# Design review: a minibinder for the Salicibibacter halophilus DUF4158 protein

The binder covers a surface of the DUF4158 domain-containing protein from Salicibibacter halophilus made up of an acidic patch, a helix bearing both polar and hydrophobic side chains, and neighboring loops. All structures and binding outcomes here are computed, not measured.

Target sequence: MFLHKDAIQMPSIQDTTYPRIKSTLTEKELDEIYTPQRKEIAWAESKSKGSLQQVALLVLMKSVQKLGIFKSVDEIPEVIVQHIAIKASLPVPEKENWSDYSHSRTAKRHVRFVRDYFQIRPFGQEGEKVMVDH

Starting minibinder, 92 residues: SKKRSKKKFKKKLEEIFEDLKKRLKGFSKEEIKEFEKIVRKAMKSMLRYFLRRTKNIKDPEDKIDYYVKLMEKSLKGNLKEYKRKVRKAKKQ

Folding the sequences together gives this model.
Amino acid sequence: MFLHKDAIQMPSIQDTTYPRIKSTLTEKELDEIYTPQRKEIAWAESKSKGSLQQVALLVLMKSVQKLGIFKSVDEIPEVIVQHIAIKASLPVPEKENWSDYSHSRTAKRHVRFVRDYFQIRPFGQEGEKVMVDH
Amino acid sequence: SKKRSKKKFKKKLEEIFEDLKKRLKGFSKEEIKEFEKIVRKAMKSMLRYFLRRTKNIKDPEDKIDYYVKLMEKSLKGNLKEYKRKVRKAKKQ
């Protein structure tokens, strides 16, 4: 029996730096799922004048479209938040301000704005009947 | 080659930055300095996103063009937001 020092001394350090970090979210998914449309950007502008709040509204919108549930914006991967902000020509939110927003009453109000945009109700379809009037 | 591409990239970013500063005509020296700080921070925060979005682009000039395009969009957003904050503060 023998031991090969070369086999032990050469862990795959080079392999860990590039292809394995971001393999779960593709560039195609970023472009196709998470790029806000012009009408969505205009809607966010109509709901808030602050850039961070507009990014947050878009993050909430795209994430509920994909996930079917509302997650706190600080649970959304940073690359998705960056992508949305950049594609909407908005500043990328600073981490401290983003964390403060995610725990705010404003964030709860914005969930209601997005829910109203999609006419999403917790139980049943009665909201669709009411919205027919407008 | 790569050194030349890096110089070209920095030159293009400086051109964007100077154009944005022209749009702050009438702002104080302190306000312009504050905006410059905001811009430098924004550029720093985009580096990882840039590297990700360009990793499969072979041509250095195409990489630069793509990043410059993204950076310009983001910095115009920062300018618009900064102008609004300054205007709001002057109202009360």

Initially, the binder's second helix makes most of the contacts. Its Lys41, Arg48, Arg52 and Arg53 pair with target carboxylates, while its Tyr49 lies against the target helix. The binder's third helix reaches target Lys49, Ser51 and Pro91. Each design adds one mutation to the parent sequence, meaning the best binder so far.

## Serine 45 to tyrosine

Consider serine 45 to tyrosine. It is predicted to hurt binding badly. In the second helix, serine has a backbone hydrogen bond with target Gln82, whereas tyrosine only rests against that residue. The binder shifts, perhaps to accommodate the ring. Serine stays.

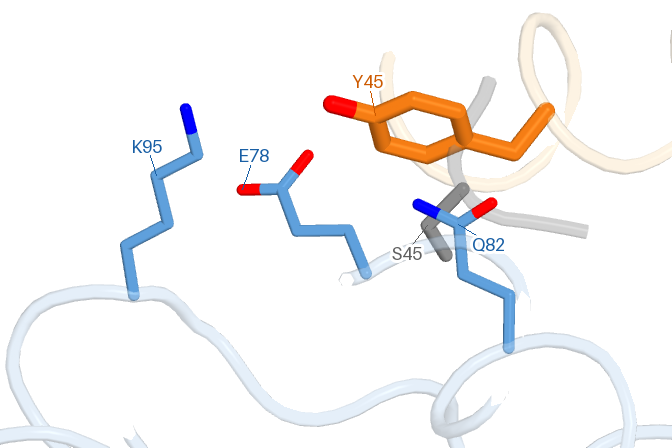
Serine 45 to tyrosine near target Glu78, Gln82 and Lys95, with the parent overlaid on the new pose (old side chain gray, new orange, target blue). Throughout, dashed lines are the polar contacts of just the one model drawn; the text goes by what most predictions agree on, which may be fewer bonds.

## Arginine 53 to histidine

If arginine 53 is changed to histidine, the binder is expected to bind far worse. Arginine forms salt bridges with target Glu27 and Asp31 and a hydrogen bond with target His83. Histidine, shorter and mostly neutral, merely touches Glu27 in a shifted complex.

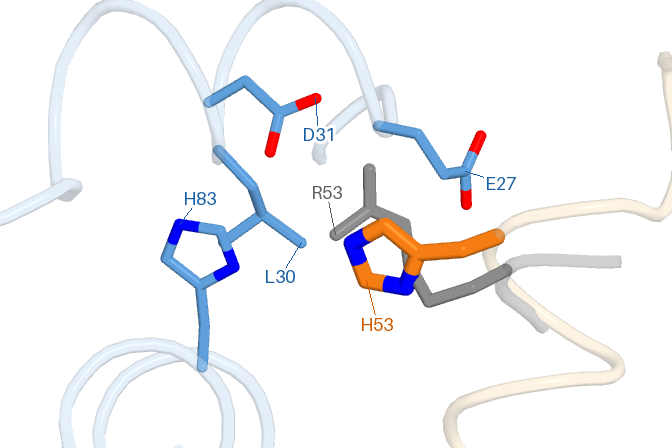
Arginine 53 to histidine, with target Glu27, Leu30, Asp31 and His83.

## Serine 74 to glycine

With serine 74 to glycine, predicted binding comes out much weaker than for the parent sequence. This serine has no consistent target contact and the mutant cannot be placed reliably, so contacts do not explain the loss. Glycine's flexibility may destabilize the third helix, where it sits.

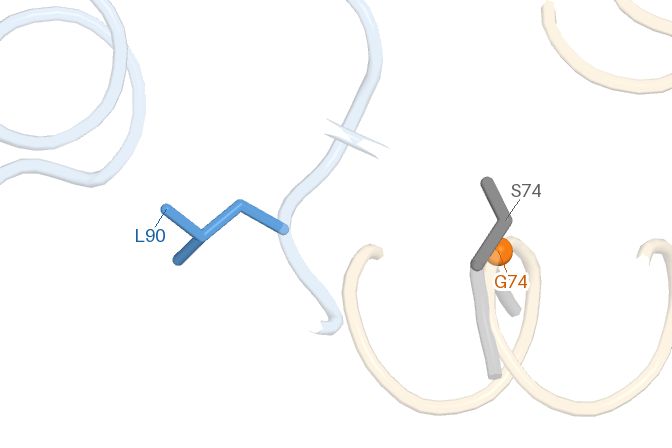
Serine 74 to glycine, overlaid on the parent's pose beside target Leu90.

## Arginine 53 to alanine

With arginine 53 to alanine, the binder's modelled hold loosens sharply. Alanine only grazes target Glu27 and cannot replace arginine's polar bonds. The binder moves, and its Arg52 also loses a salt bridge to Glu27. New third-helix contacts evidently do not compensate.

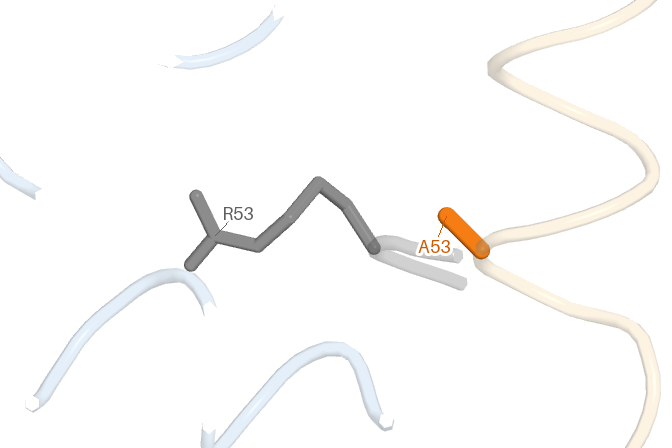
Arginine 53 to alanine, with the parent overlaid on the new pose.

## Arginine 84 to glutamate

The short version for arginine 84 to glutamate: much worse predicted binding. This third-helix arginine lies against target Lys49, so an acid might seem a natural partner. Yet the mutant has no dependable bound arrangement, leaving the cause unclear. The starting sequence remains the parent.

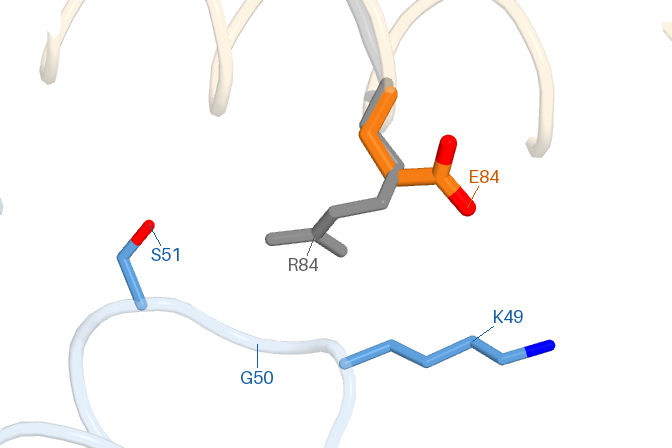
Arginine 84 to glutamate, overlaid on the parent's pose near target Lys49, Gly50 and Ser51.

## Glycine 77 to alanine

Consider glycine 77 to alanine. It is predicted to help binding. Glycine, in the third helix, only skims target Ser89, Leu90 and Pro91, while alanine's methyl group settles against the latter two and may also steady the helix. The binder repositions, bringing its first helix into play: binder Phe9 meets target Met10, and binder Phe17 meets target Leu3 and Ile8. This design becomes the parent sequence.

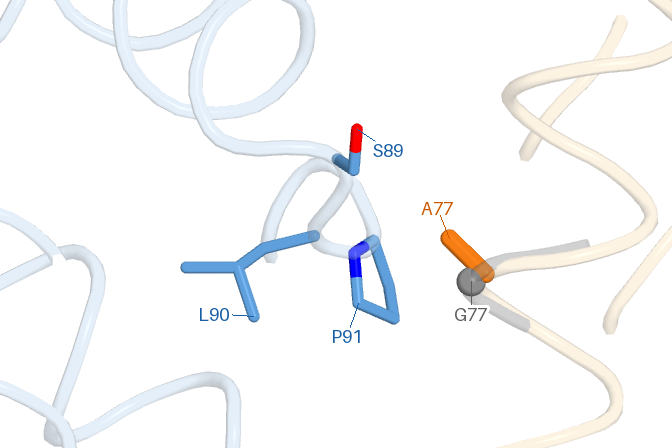
Glycine 77 to alanine near target Ser89, Leu90 and Pro91, with the parent overlaid on the new pose.

## Arginine 53 to leucine

If arginine 53 is changed to leucine, binding is expected to be far worse. Leucine touches target Glu27 but offers the acidic patch neither charge nor hydrogen bonds. The binder shifts, and its Phe9 and Phe17 lose their new contacts.

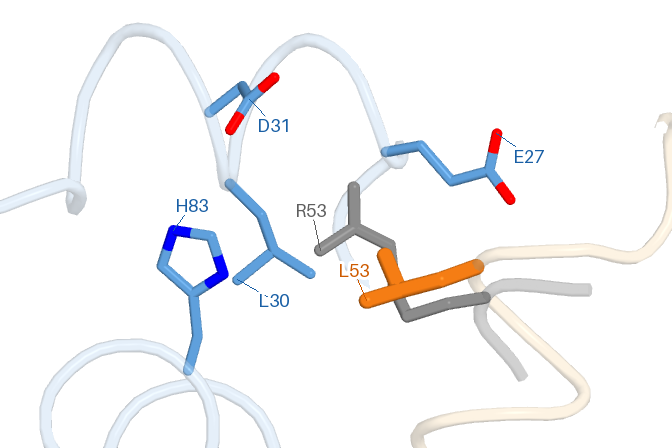
Arginine 53 to leucine, with target Glu27, Leu30, Asp31 and His83.

## Alanine 77 to valine

With alanine 77 to valine, computed binding comes out much weaker than for the parent sequence. No reliable complex emerges. Branched valine may crowd target Leu90 and Pro91 where alanine fits, and it is less suited to a helix.

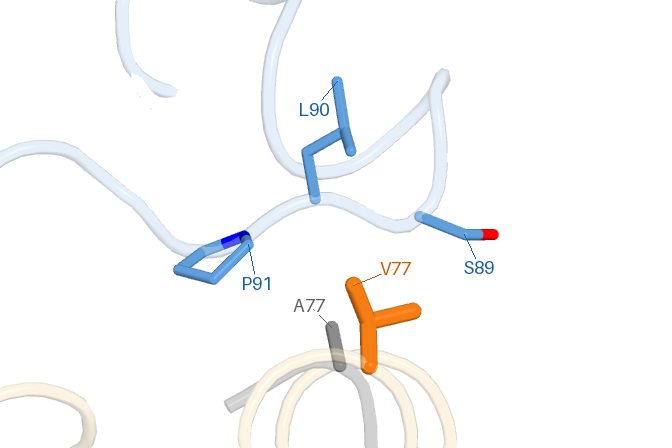
Alanine 77 to valine, overlaid on the parent's pose near target Ser89, Leu90 and Pro91.

## Arginine 53 to methionine

With arginine 53 to methionine, the predicted hold loosens, though less than with leucine. Methionine reaches target Glu27 without making arginine's polar bonds, and binder Arg52 loses its salt bridge there too. A long, flexible chain apparently cannot stand in for the charged group.

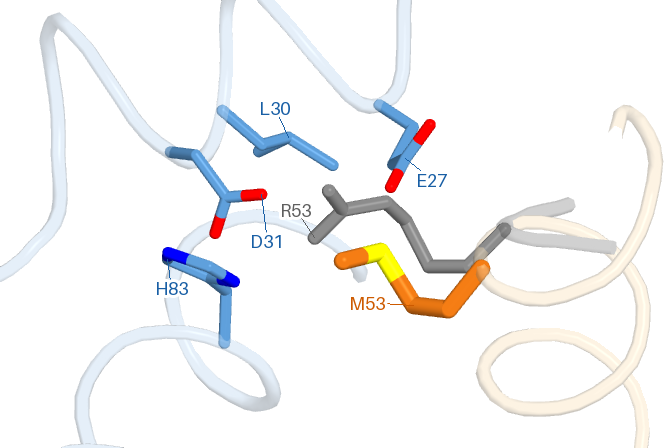
Arginine 53 to methionine, with target Glu27, Leu30, Asp31 and His83.

## Arginine 53 to glutamate

The short version for arginine 53 to glutamate: far worse binding is expected. The salt bridges give way to a negative charge near target Asp31, which probably repels it. Binder Arg52 also loses its pairing with target Glu27.

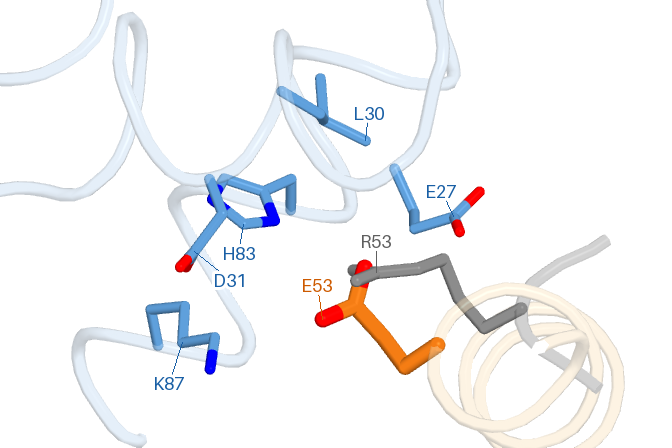
Arginine 53 to glutamate, with target Glu27, Leu30, Asp31, His83 and Lys87.

## Alanine 77 to isoleucine

Consider alanine 77 to isoleucine. It is predicted to hurt binding severely. As with valine, the binder's placement is uncertain. Together, these designs suggest that the space beside target Leu90 and Pro91 suits a methyl group but not a larger, branched side chain.

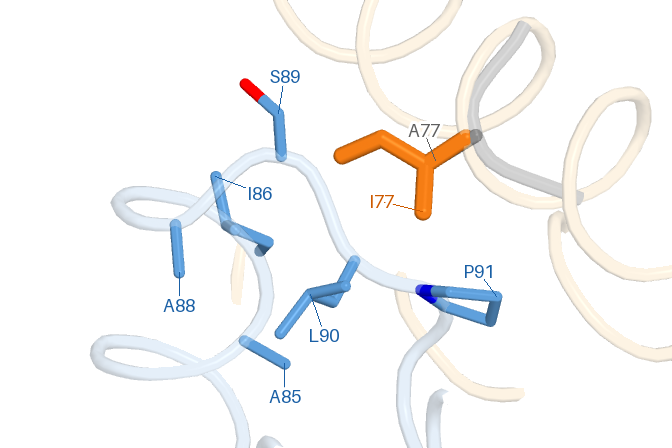
Alanine 77 to isoleucine, overlaid on the parent's pose near target residues including Ile86, Leu90 and Pro91.

## Glutamate 14 to glutamine

If glutamate 14 is changed to glutamine, the binder is expected to bind about equally well. This first-helix position gives up its salt bridge to target Lys5, suggesting that the pair contributes little. The mutation is not carried forward.

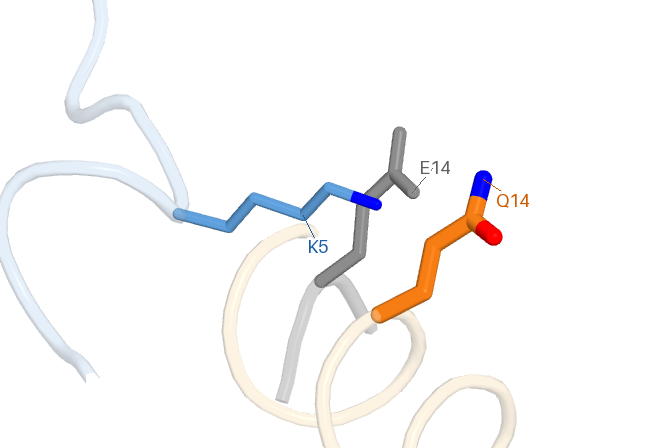
Glutamate 14 to glutamine, with target Lys5.

## Arginine 53 to glutamine

With arginine 53 to glutamine, modelled binding comes out weaker than for the parent sequence. Glutamine can form hydrogen bonds, but here it only brushes target Leu30 and His83. Contacts gained elsewhere, including binder Met46 with target Gln82, apparently fail to offset the lost salt bridges.

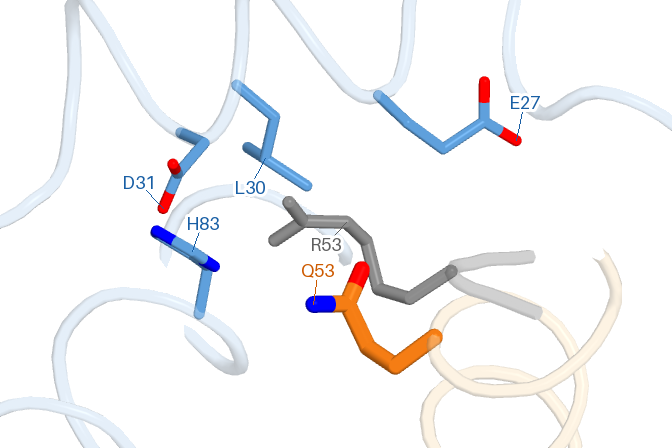
Arginine 53 to glutamine, with target Glu27, Leu30, Asp31 and His83.

## Arginine 40 to valine

The short version for arginine 40 to valine: essentially no predicted change. This second-helix arginine scarcely reaches target Met1 and Ala7, and valine makes no lasting contact, so there is probably little to lose. The parent sequence keeps arginine.

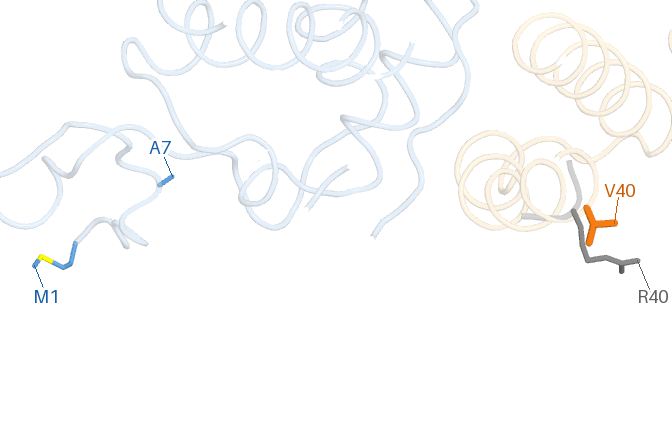
Arginine 40 to valine, with target Met1 and Ala7.

## Tyrosine 49 to phenylalanine

With tyrosine 49 to phenylalanine, the computed hold loosens greatly. Tyrosine lies across target Val79, Gln82, His83 and Ile86 and hydrogen-bonds to His83. Phenylalanine retains only the Gln82 and Ile86 contacts. The hydroxyl probably both supplies the bond and positions the ring.

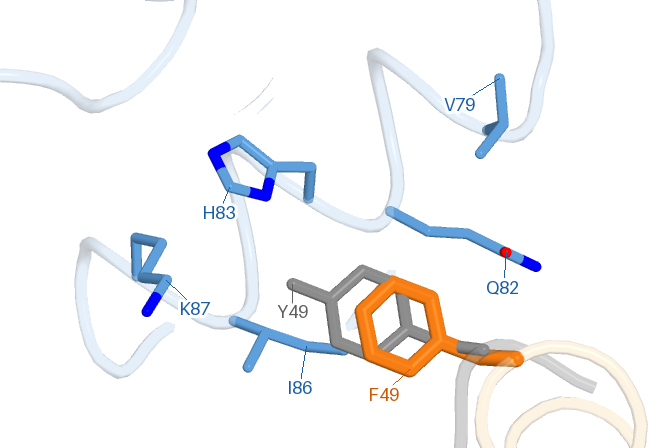
Tyrosine 49 to phenylalanine, with target Val79, Gln82, His83, Ile86 and Lys87.

## Glutamate 14 to asparagine

Consider glutamate 14 to asparagine. It leaves predicted binding about the same. The salt bridge to target Lys5 again disappears, and as with glutamine, binder Leu20 gains a possibly compensating contact with target Leu3. Glutamate stays.

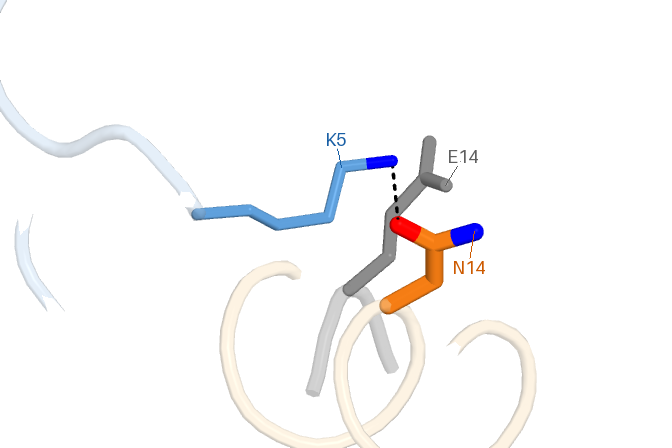
Glutamate 14 to asparagine, with target Lys5.

## Glutamate 81 to aspartate

If glutamate 81 is changed to aspartate, the binder is expected to bind better. This third-helix glutamate touches target Ser51 and Pro91 and hydrogen-bonds to Ser51's side chain and backbone. The shorter aspartate keeps only the side-chain bond.

As the binder shifts, its Tyr66 hydrogen-bonds to target Lys87, its Met71 meets target Ile86, and its Ser74 bonds to the backbone of target Leu90. Binder Phe9 and Phe17 lose their contacts. A better-seated third helix may explain the gain, although the same new contacts appear in the Ala53 design and so are not enough alone. The mutation is kept.

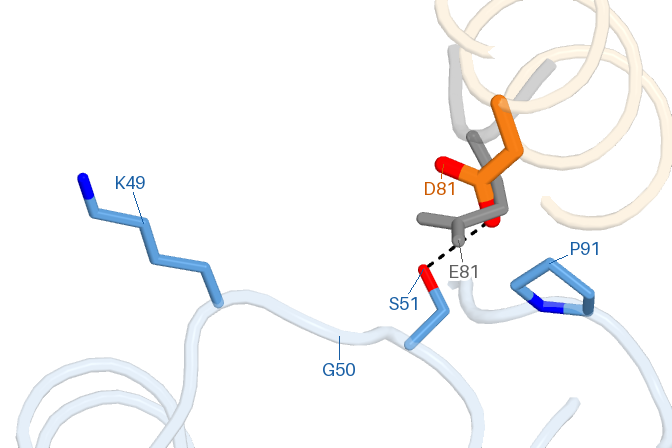
Glutamate 81 to aspartate, with target Lys49, Gly50, Ser51 and Pro91.

## The resulting binder and the target's preferences

The best design combines glycine 77 to alanine with glutamate 81 to aspartate. It has a confidently modelled interface and is predicted to bind far better than the starting sequence.

Final sequence: SKKRSKKKFKKKLEEIFEDLKKRLKGFSKEEIKEFEKIVRKAMKSMLRYFLRRTKNIKDPEDKIDYYVKLMEKSLKANLKDYKRKVRKAKKQ

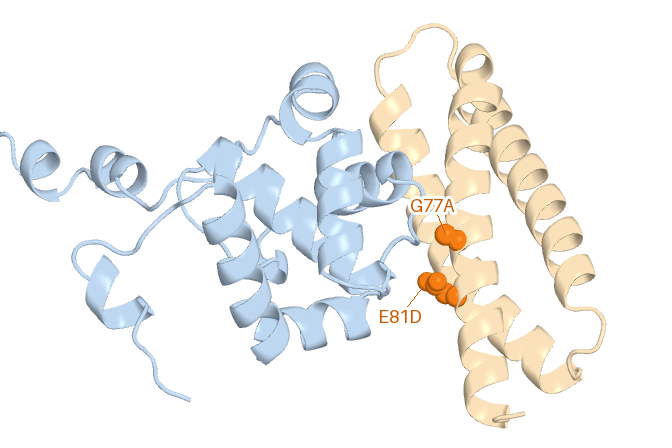
The final complex, with the target pale blue, the binder pale orange, and binder Ala77 and Asp81 side chains as orange spheres.

On the binder's second helix, the predictions favor Arg53 against target Glu27, Asp31 and His83, where it outperforms every replacement tried. They also favor Tyr49 with its hydroxyl intact, and the small Ser45 over tyrosine. Binder Arg48 and Arg52 supply further salt bridges but are untested by mutation.

On the third helix, the predictions favor Ala77's methyl group against target Leu90 and Pro91, and the short acid Asp81 beside target Ser51. Elsewhere, binder positions 14 and 40 tolerate the mutations tried. The changes to avoid, on these predictions, are removing or reversing the charge at binder position 53, placing valine or isoleucine at 77, and introducing glycine at 74 or glutamate at 84.